# Fitting a nanobody to the strands and loops of a DUF4177 protein

The site on this DUF4177 domain-containing protein from Persicitalea jodogahamensis mixes greasy side chains with polar and charged ones, across strands and loops. A nanobody has to cover the nonpolar surface while leaving the polar groups either hydrogen-bonded or open to water.

Target sequence: MSSYASAQVIMGDVNINDMPEVKICRLVATVKLFSSEVTAIIDYGQEIKQGGKSALLLDAATGKRREFKSLVDAINYMEANGWEFIDSFATTVSNQNLYHYHFRRKEGGK

Starting nanobody: DVQLVESGGGLVQPGGSLRLSCAASESIANYQYMAWYRQGPGEQRELVAVINPLDIPEYADSVKGRFTISRDNAKNMVYLLMSNLRPEDTAVYYCNRFGADPWGQGTQVTVSS

Structure prediction before any mutation:
Amino acid sequence: MSSYASAQVIMGDVNINDMPEVKICRLVATVKLFSSEVTAIIDYGQEIKQGGKSALLLDAATGKRREFKSLVDAINYMEANGWEFIDSFATTVSNQNLYHYHFRRKEGGK
Amino acid sequence: DVQLVESGGGLVQPGGSLRLSCAASESIANYQYMAWYRQGPGEQRELVAVINPLDIPEYADSVKGRFTISRDNAKNMVYLLMSNLRPEDTAVYYCNRFGADPWGQGTQVTVSS
Repeated sequence: MSSYASAQVIMGDVNINDMPEVKICRLVATVKLFSSEVTAIIDYGQEIKQGGKSALLLDAATGKRREFKSLVDAINYMEANGWEFIDSFATTVSNQNLYHYHFRRKEGGK
Repeated sequence: DVQLVESGGGLVQPGGSLRLSCAASESIANYQYMAWYRQGPGEQRELVAVINPLDIPEYADSVKGRFTISRDNAKNMVYLLMSNLRPEDTAVYYCNRFGADPWGQGTQVTVSS
């Protein structure tokens, strides 16, 4: 028996899955320095100043920042939560890579 | 060249707190790493805290839960709030752009009863 929780992509008190006007989002990820885990923010078109903490992707169960085992783990998380991967690119900041992944909301084919 | 000046060090008892400050000569508002390092007597300089380009902090295991890195982009300041200090935290503390030359003079923190 499987159960499906409501799809959730949460930053602060915002769940973008509850915002149907948001069609595209961008996950911006970096690999941690003290481990191989990945942290990320979500750009859904909101006003962001200086990378703001309110864009930090959270674990819905704990309310703490969501960490991923790898960059692909983050992509699979978005896919499992109703977002289809489109493309990616990397930029370099201070000799460290930022990874940008674009997603489109899955409309259920309807 | 960014110039970085550390301050706020001093003598403190075990369990005490200090807030270190780092003044930058130019804007630090972008997606750059800012970090705190420390160097104890006879030891190599080690990374203890960093704010990554996404403005997300990371900490070495030895200070996690006790130290908090932050920045104030309007003032071009980086801070290290140190709490529950231990004698092994005694070191010269340096603020840096993630290992880039040049380095500041550092600020001495001494934890002693």

All structures and outcomes here come from computation, with nothing measured at the bench. Numbering is sequential along each chain, with no antibody scheme. Mutations are always in the binder, and each variant is compared with the parent sequence, the best design up to that point.

## Glu58 to Trp

Glu58 to Trp is predicted to be strongly unfavorable. In the parent, this CDR2 glutamate lies against target Lys32, Leu33 and Phe34 and hydrogen-bonds to the backbone of the latter two. The variant cannot be placed reliably, plausibly because a bulky indole cannot accept those bonds.

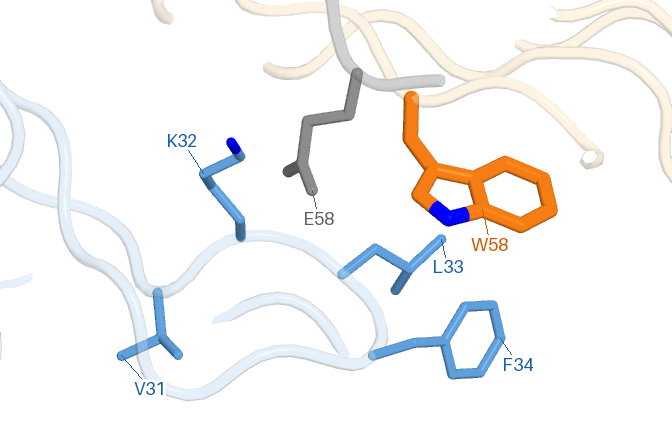
Glu58 to Trp beside target Val31, Lys32, Leu33 and Phe34, with the old side chain gray, the new one orange and the target's residues blue. Only one of the repeated predictions is pictured each time, with dashes for its possible hydrogen bonds; the text goes by what most predictions agree on, which may be fewer bonds.

## Leu54 to Ile and Asp55 to Ile

Together, Leu54 to Ile and Asp55 to Ile are predicted to be highly detrimental. In CDR2, Leu54 rests on target Thr30, Ala40 and Ile41, while Asp55 grazes target Gln50 and Gly51. No convincing complex forms in the model; adjacent beta-branched residues may strain the loop.

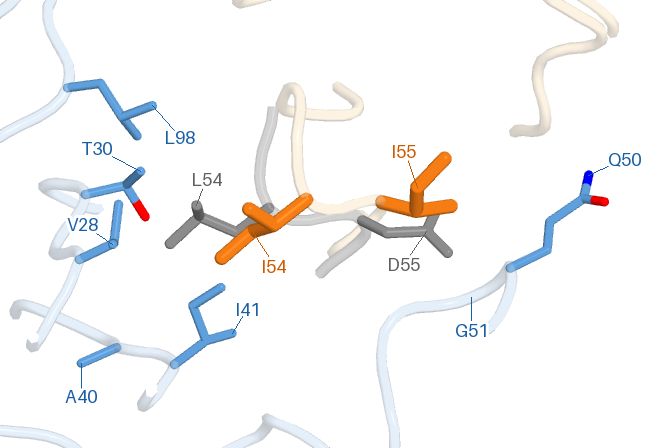
Leu54 to Ile and Asp55 to Ile, near target Thr30, Ile41 and Gln50.

## Tyr33 to Gly and Tyr59 to Phe

Tyr33 to Gly with Tyr59 to Phe makes predicted binding stronger, and both enter the parent sequence. In CDR1, Tyr33 leans on target Ser94 and Gln96, whereas glycine only brushes Ser94. CDR2 position 59 skims target Phe34 either way, and binder Pro53 gains contact with target Gln96. Removing the ring at 33 may let CDR2 settle closer, though neither mutation is isolated.

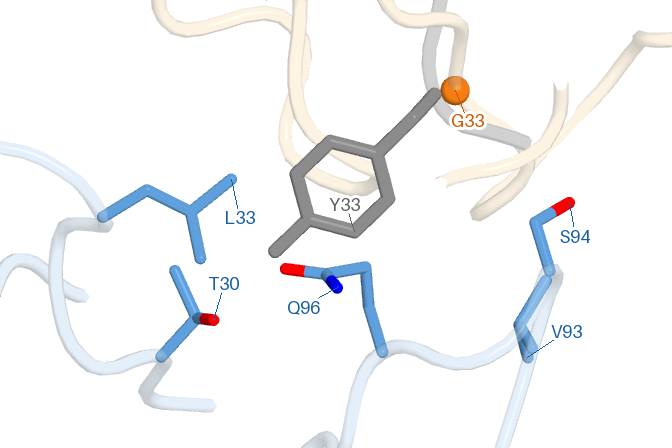
Tyr33 to Gly, with target Val93, Ser94 and Gln96.

## Ile56 to Pro and Arg97 to Lys

The prediction for Ile56 to Pro with Arg97 to Lys is very unfavorable. Ile56 in CDR2 meets target Thr39, Leu56 and Arg65, and Arg97 in CDR3 meets target Ser94. The variant has no dependable placement. Proline may distort CDR2, but the lysine could also contribute.

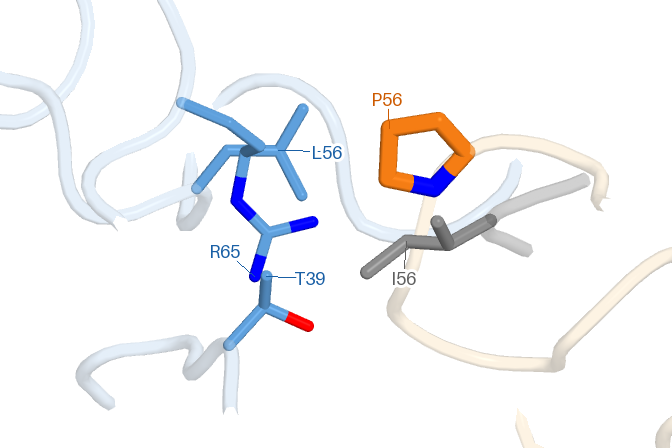
Ile56 to Pro, with target Thr39, Leu56 and Arg65.

## Pro53 to Thr and Leu54 to Pro

Pro53 to Thr with Leu54 to Pro is expected to harm binding severely. The binder shifts, and position 53 leaves target Gln96 and Leu98 for Gly51. Position 54 keeps target Ile41 but trades Val28, Ala29, Thr30 and Leu98 for Gly52, Lys53 and Leu56. Sliding from the strands toward a loop probably sacrifices nonpolar burial.

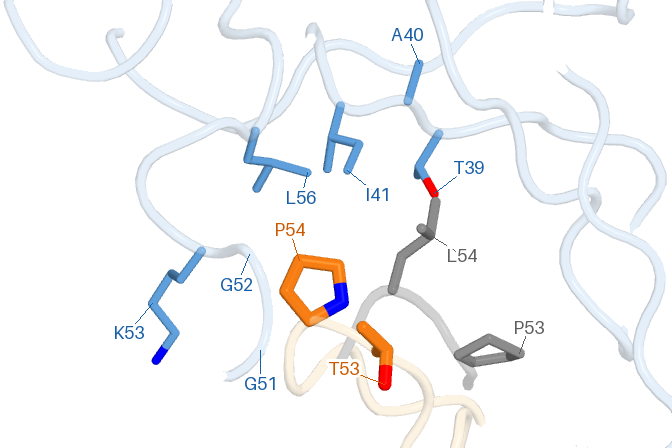
Pro53 to Thr and Leu54 to Pro, near target Ile41, Gly51 and Lys53.

## Phe98 to Tyr

Phe98 to Tyr leaves predicted binding about the same, so the parent stays. Both CDR3 rings contact target Leu33 and Gln96. Tyrosine loses packing against target Ser94 but adds a hydrogen bond to Gln96 and a backbone bond to Asn95. These may only repay the cost of displacing water.

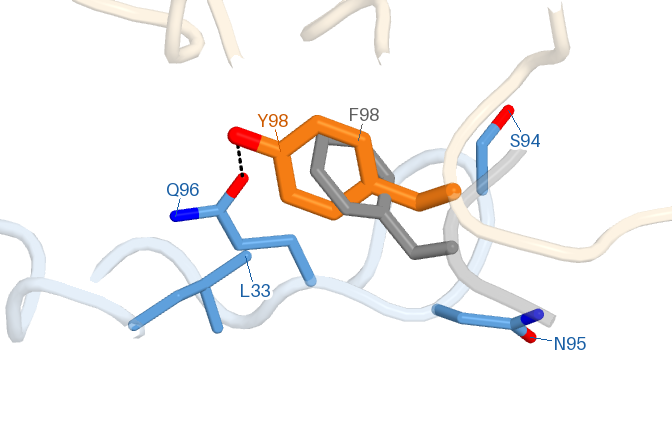
Phe98 to Tyr, with target Leu33, Ser94, Asn95 and Gln96.

## Pro53 to Asn and Asp55 to Gly

Pro53 to Asn with Asp55 to Gly is computed to be unfavorable. Asparagine keeps target Leu98 and hydrogen-bonds to the Val93 backbone, but loses Gln96, while glycine loosens the contact with target Gly51. The new bond may not make up for lost packing and a floppier loop.

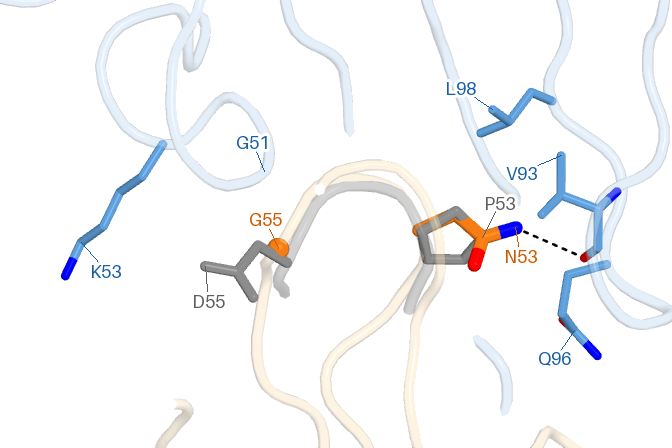
Pro53 to Asn and Asp55 to Gly, near target Gly51, Val93 and Leu98.

## Gly33 to Tyr and Glu58 to Trp

Reverting Gly33 to Tyr alongside Glu58 to Trp is predicted to be very damaging. The parent's Gly33 hardly reaches target Ser94, while its Glu58 holds the backbone of target Leu33 and Phe34. No reliable complex emerges, and the earlier result with tryptophan alone suggests that it could account for this.

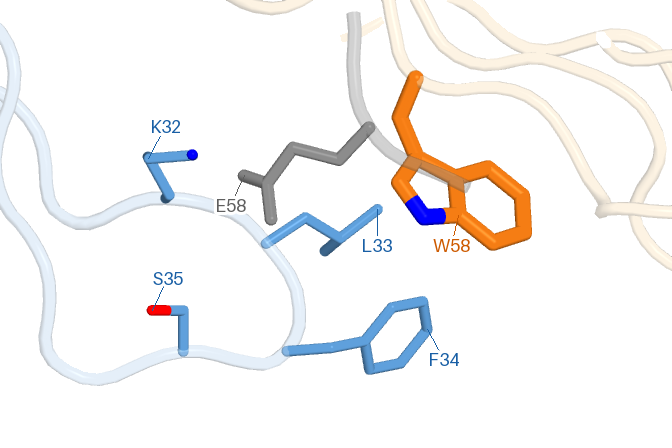
Glu58 to Trp, with target Lys32, Leu33, Phe34 and Ser35.

## Leu54 to Tyr

Leu54 to Tyr makes modelled binding weaker. Leucine touches target Val28, Ala29, Thr30, Ile41 and Leu98; tyrosine retains only Val28 and Ile41, and binder Pro53 loses target Gln96. The hydroxyl may be hard to accommodate in this largely nonpolar patch.

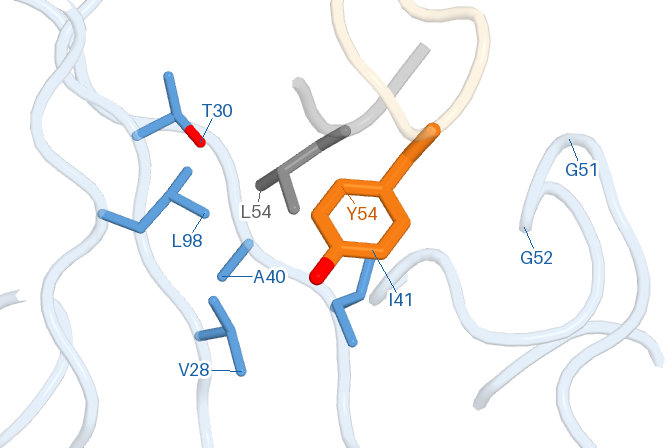
Leu54 to Tyr, with target Val28, Thr30, Ile41 and Leu98.

## Glu58 to Gln

Glu58 to Gln comes out strongly unfavorable in the prediction. Glutamate's hold on target Lys32, Leu33 and Phe34 gives way to an uncertain placement. Glutamine is nearly the same size, which implicates the carboxylate: both its oxygens can accept bonds from backbone NH groups, and its charge may complement the target lysine.

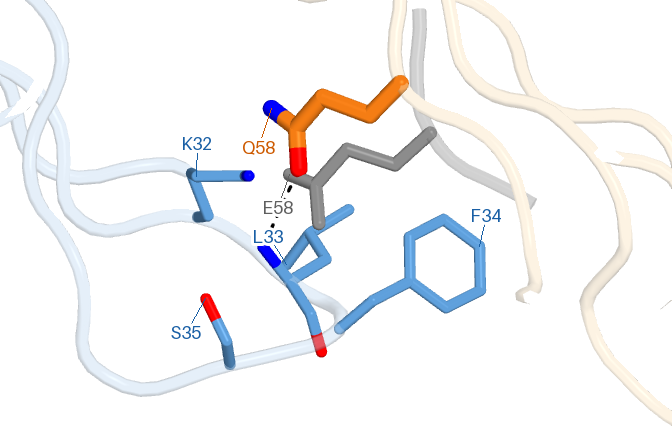
Glu58 to Gln, with target Lys32, Leu33, Phe34 and Ser35.

## Pro53 to Phe and Leu54 to Glu

In this binder, Pro53 to Phe with Leu54 to Glu is predicted to be detrimental. Phenylalanine keeps target Leu98 but not Gln96. Glutamate hydrogen-bonds to target Thr39, yet retains only Ile41 of leucine's partners. A charge probably suits this greasy surface poorly, although the two effects cannot be separated.

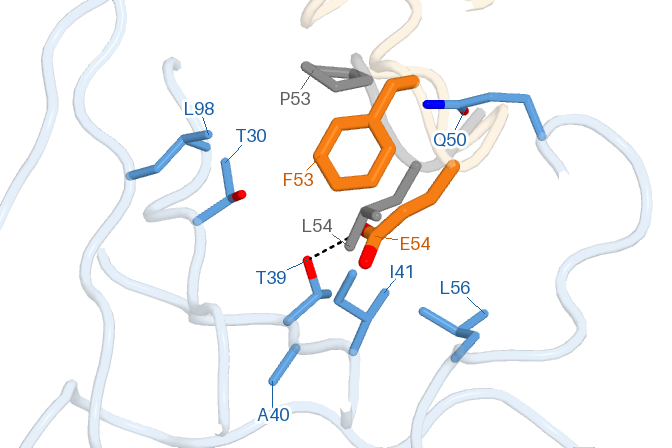
Pro53 to Phe and Leu54 to Glu near target Thr39, Ile41 and Leu98, with the old binder superposed on the new pose.

## Asp55 to Thr and Ile56 to Glu

Asp55 to Thr with Ile56 to Glu makes predicted binding much weaker. Position 55 moves from target Gly51 to Lys32 and forms a backbone bond with Arg65. Glutamate gives up isoleucine's packing, merely grazing target Arg65 and Glu67. Backbone bonds appear elsewhere, but binder Pro53 loses target Gln96 and Leu98, and binder Leu54 loses target Val28. The lost packing apparently matters more.

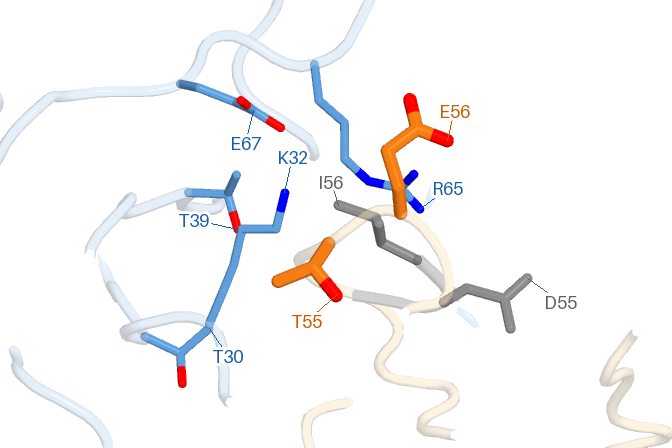
Asp55 to Thr and Ile56 to Glu near target Lys32, Arg65 and Glu67, with the old binder superposed on the new pose.

## Leu54 to Phe

Leu54 to Phe is predicted to be favorable and joins the parent sequence. The ring keeps all of leucine's partners and adds target Thr39, Ala40 and Leu56, although binder Pro53 and Asp55 lose some packing. A broad nonpolar face seems to cover the strands better, which points to the hydroxyl as tyrosine's problem.

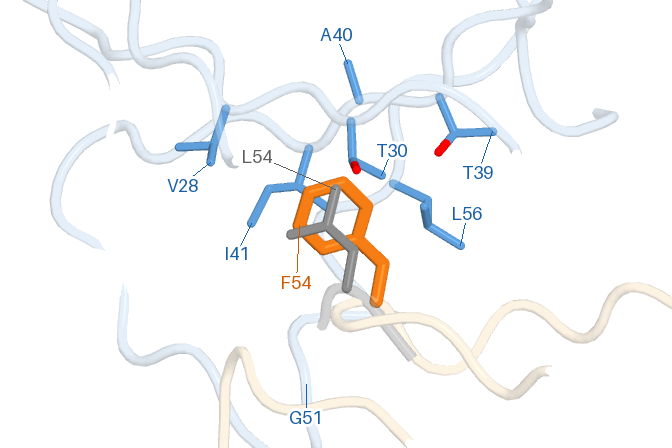
Leu54 to Phe, with target Val28, Thr39, Ala40, Ile41 and Leu56.

## Tyr31 to Asn

Tyr31 to Asn is expected to be roughly neutral for binding and is not kept. The CDR1 tyrosine lies on target Ile41 and Leu98, while asparagine just reaches Val93. The contacts do not explain why this loss costs so little.

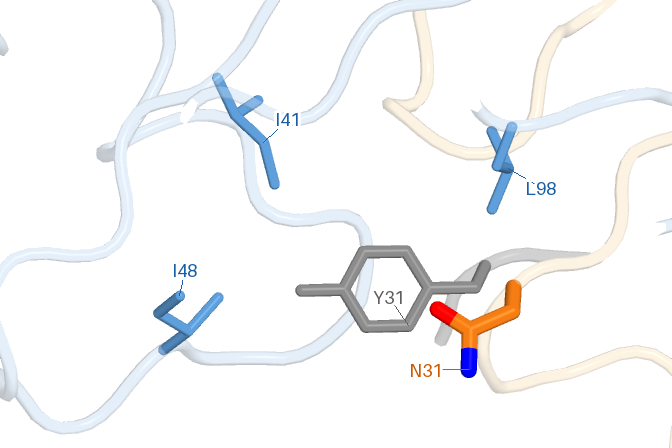
Tyr31 to Asn, with target Ile41, Ile48 and Leu98.

## Asp55 to Val

Asp55 to Val makes computed binding far weaker. Aspartate only skims target Gln50, Gly51 and Lys53, so lost contacts hardly explain why the variant cannot be placed with confidence. Perhaps the loop needs a backbone conformation that beta-branching disfavors, consistent with the variants carrying isoleucine or threonine here.

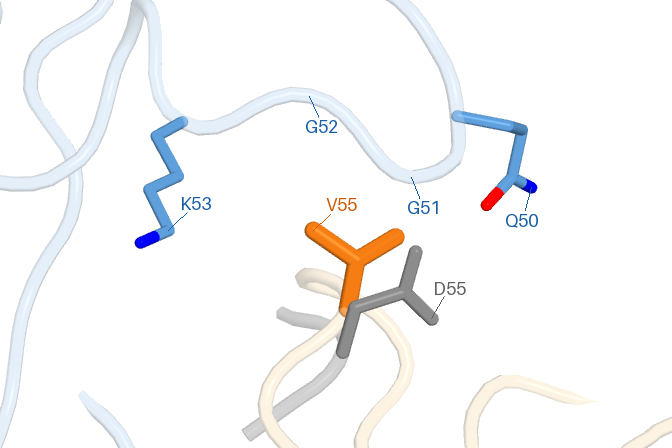
Asp55 to Val, with target Gln50, Gly51, Gly52 and Lys53.

## Arg97 to Thr and Phe98 to Tyr

Arg97 to Thr with Phe98 to Tyr has essentially no predicted effect, and the parent stands. Threonine gives up arginine's hydrogen bond and packing with target Ser94. Tyrosine keeps target Leu33 and Gln96 but loses Ser94 and the backbone bond to Asn95. These contacts with the target loop appear dispensable.

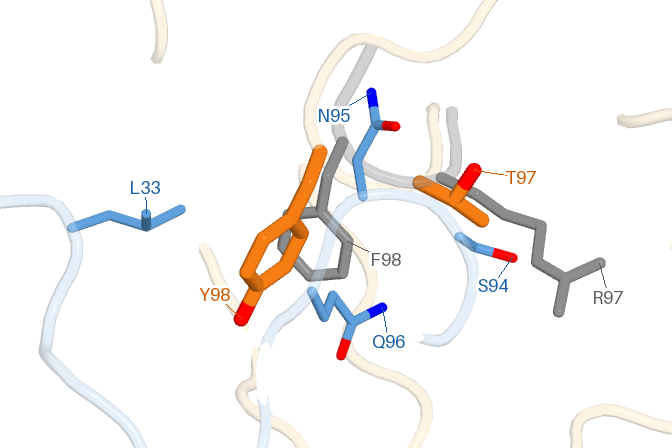
Arg97 to Thr and Phe98 to Tyr, near target Leu33, Ser94, Asn95 and Gln96.

## Asp55 to Gly and Phe98 to Tyr

Asp55 to Gly with Phe98 to Tyr is predicted to be beneficial, and both are carried forward. Of aspartate's light contacts, glycine retains only target Lys53. Tyrosine keeps target Leu33, Gln96 and the backbone bond to Asn95, while binder Gly33 gains a backbone bond to target Gln96. Tyrosine was neutral earlier, so glycine may be relaxing CDR2, but it is never tested alone and fared worse when paired with Pro53 to Asn.

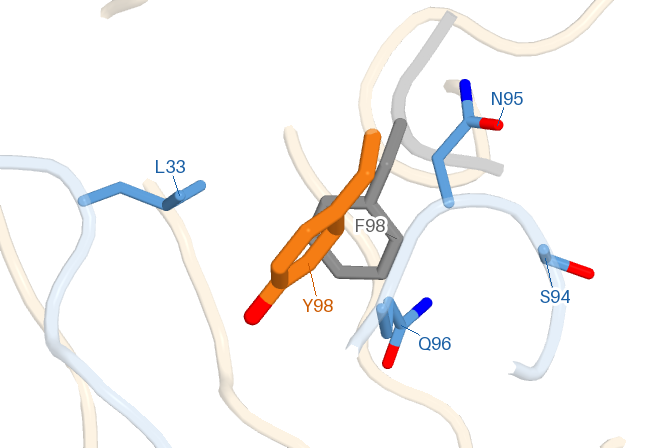
Phe98 to Tyr, with target Leu33, Ser94, Asn95 and Gln96.

## Pro53 to His and Phe59 to Leu

Pro53 to His with Phe59 to Leu makes modelled binding much weaker. Position 53 still meets target Leu98, and position 59 still brushes target Phe34. However, binder Tyr31 loses target Ile41 and Leu98, and binder Arg97 loses target Ser94. Either mutation might disturb how the neighboring loops sit.

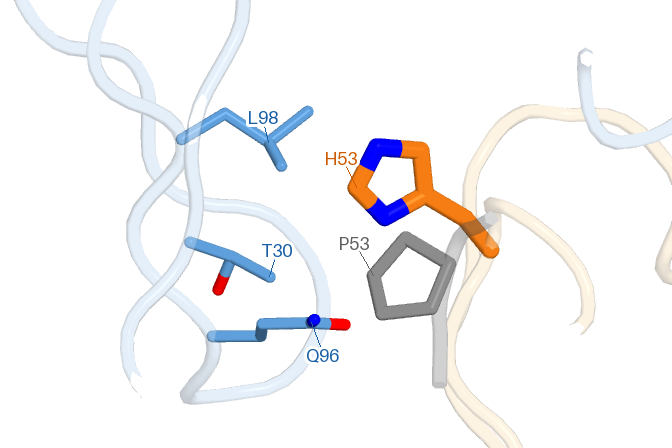
Pro53 to His, with target Thr30, Gln96 and Leu98.

## The resulting design

The best design combines Tyr33 to Gly, Leu54 to Phe, Asp55 to Gly, Tyr59 to Phe and Phe98 to Tyr. It is predicted to bind far better than the start, with moderate confidence in the modelled interface.

Final sequence: DVQLVESGGGLVQPGGSLRLSCAASESIANYQGMAWYRQGPGEQRELVAVINPFGIPEFADSVKGRFTISRDNAKNMVYLLMSNLRPEDTAVYYCNRYGADPWGQGTQVTVSS

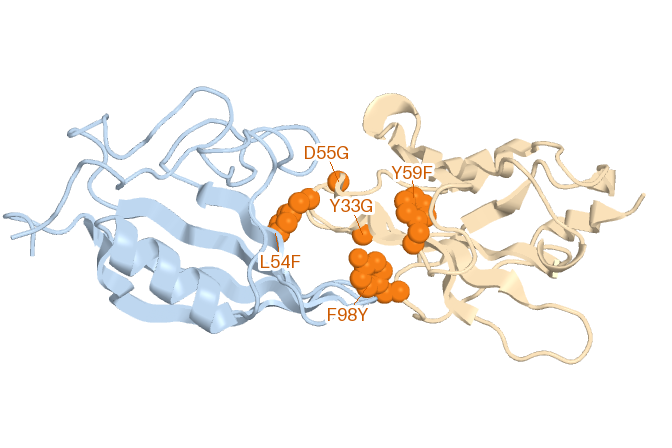
The final complex, with the target pale blue, the binder pale orange and side chains that differ from the start as orange spheres.

## What this target wants

The predictions favor an interface carried by the binder's CDR2. Position 54 wants a broad nonpolar side chain over the target's strands, best of all phenylalanine among those tried. Position 58 wants glutamate facing the backbone of target Leu33 and Phe34. Binder Pro53 and Ile56 are worth keeping for their packing, although they were changed only alongside other residues.

Around that core, the favored design has glycines at binder positions 33 and 55, each introduced with another mutation, and either phenylalanine or tyrosine serves at 98. Positions 31 and 97 look more tolerant. The predictions argue against beta-branching at 55, a hydroxyl or charge at 54, even a conservative amide at 58, and trading CDR2 packing for extra hydrogen bonds.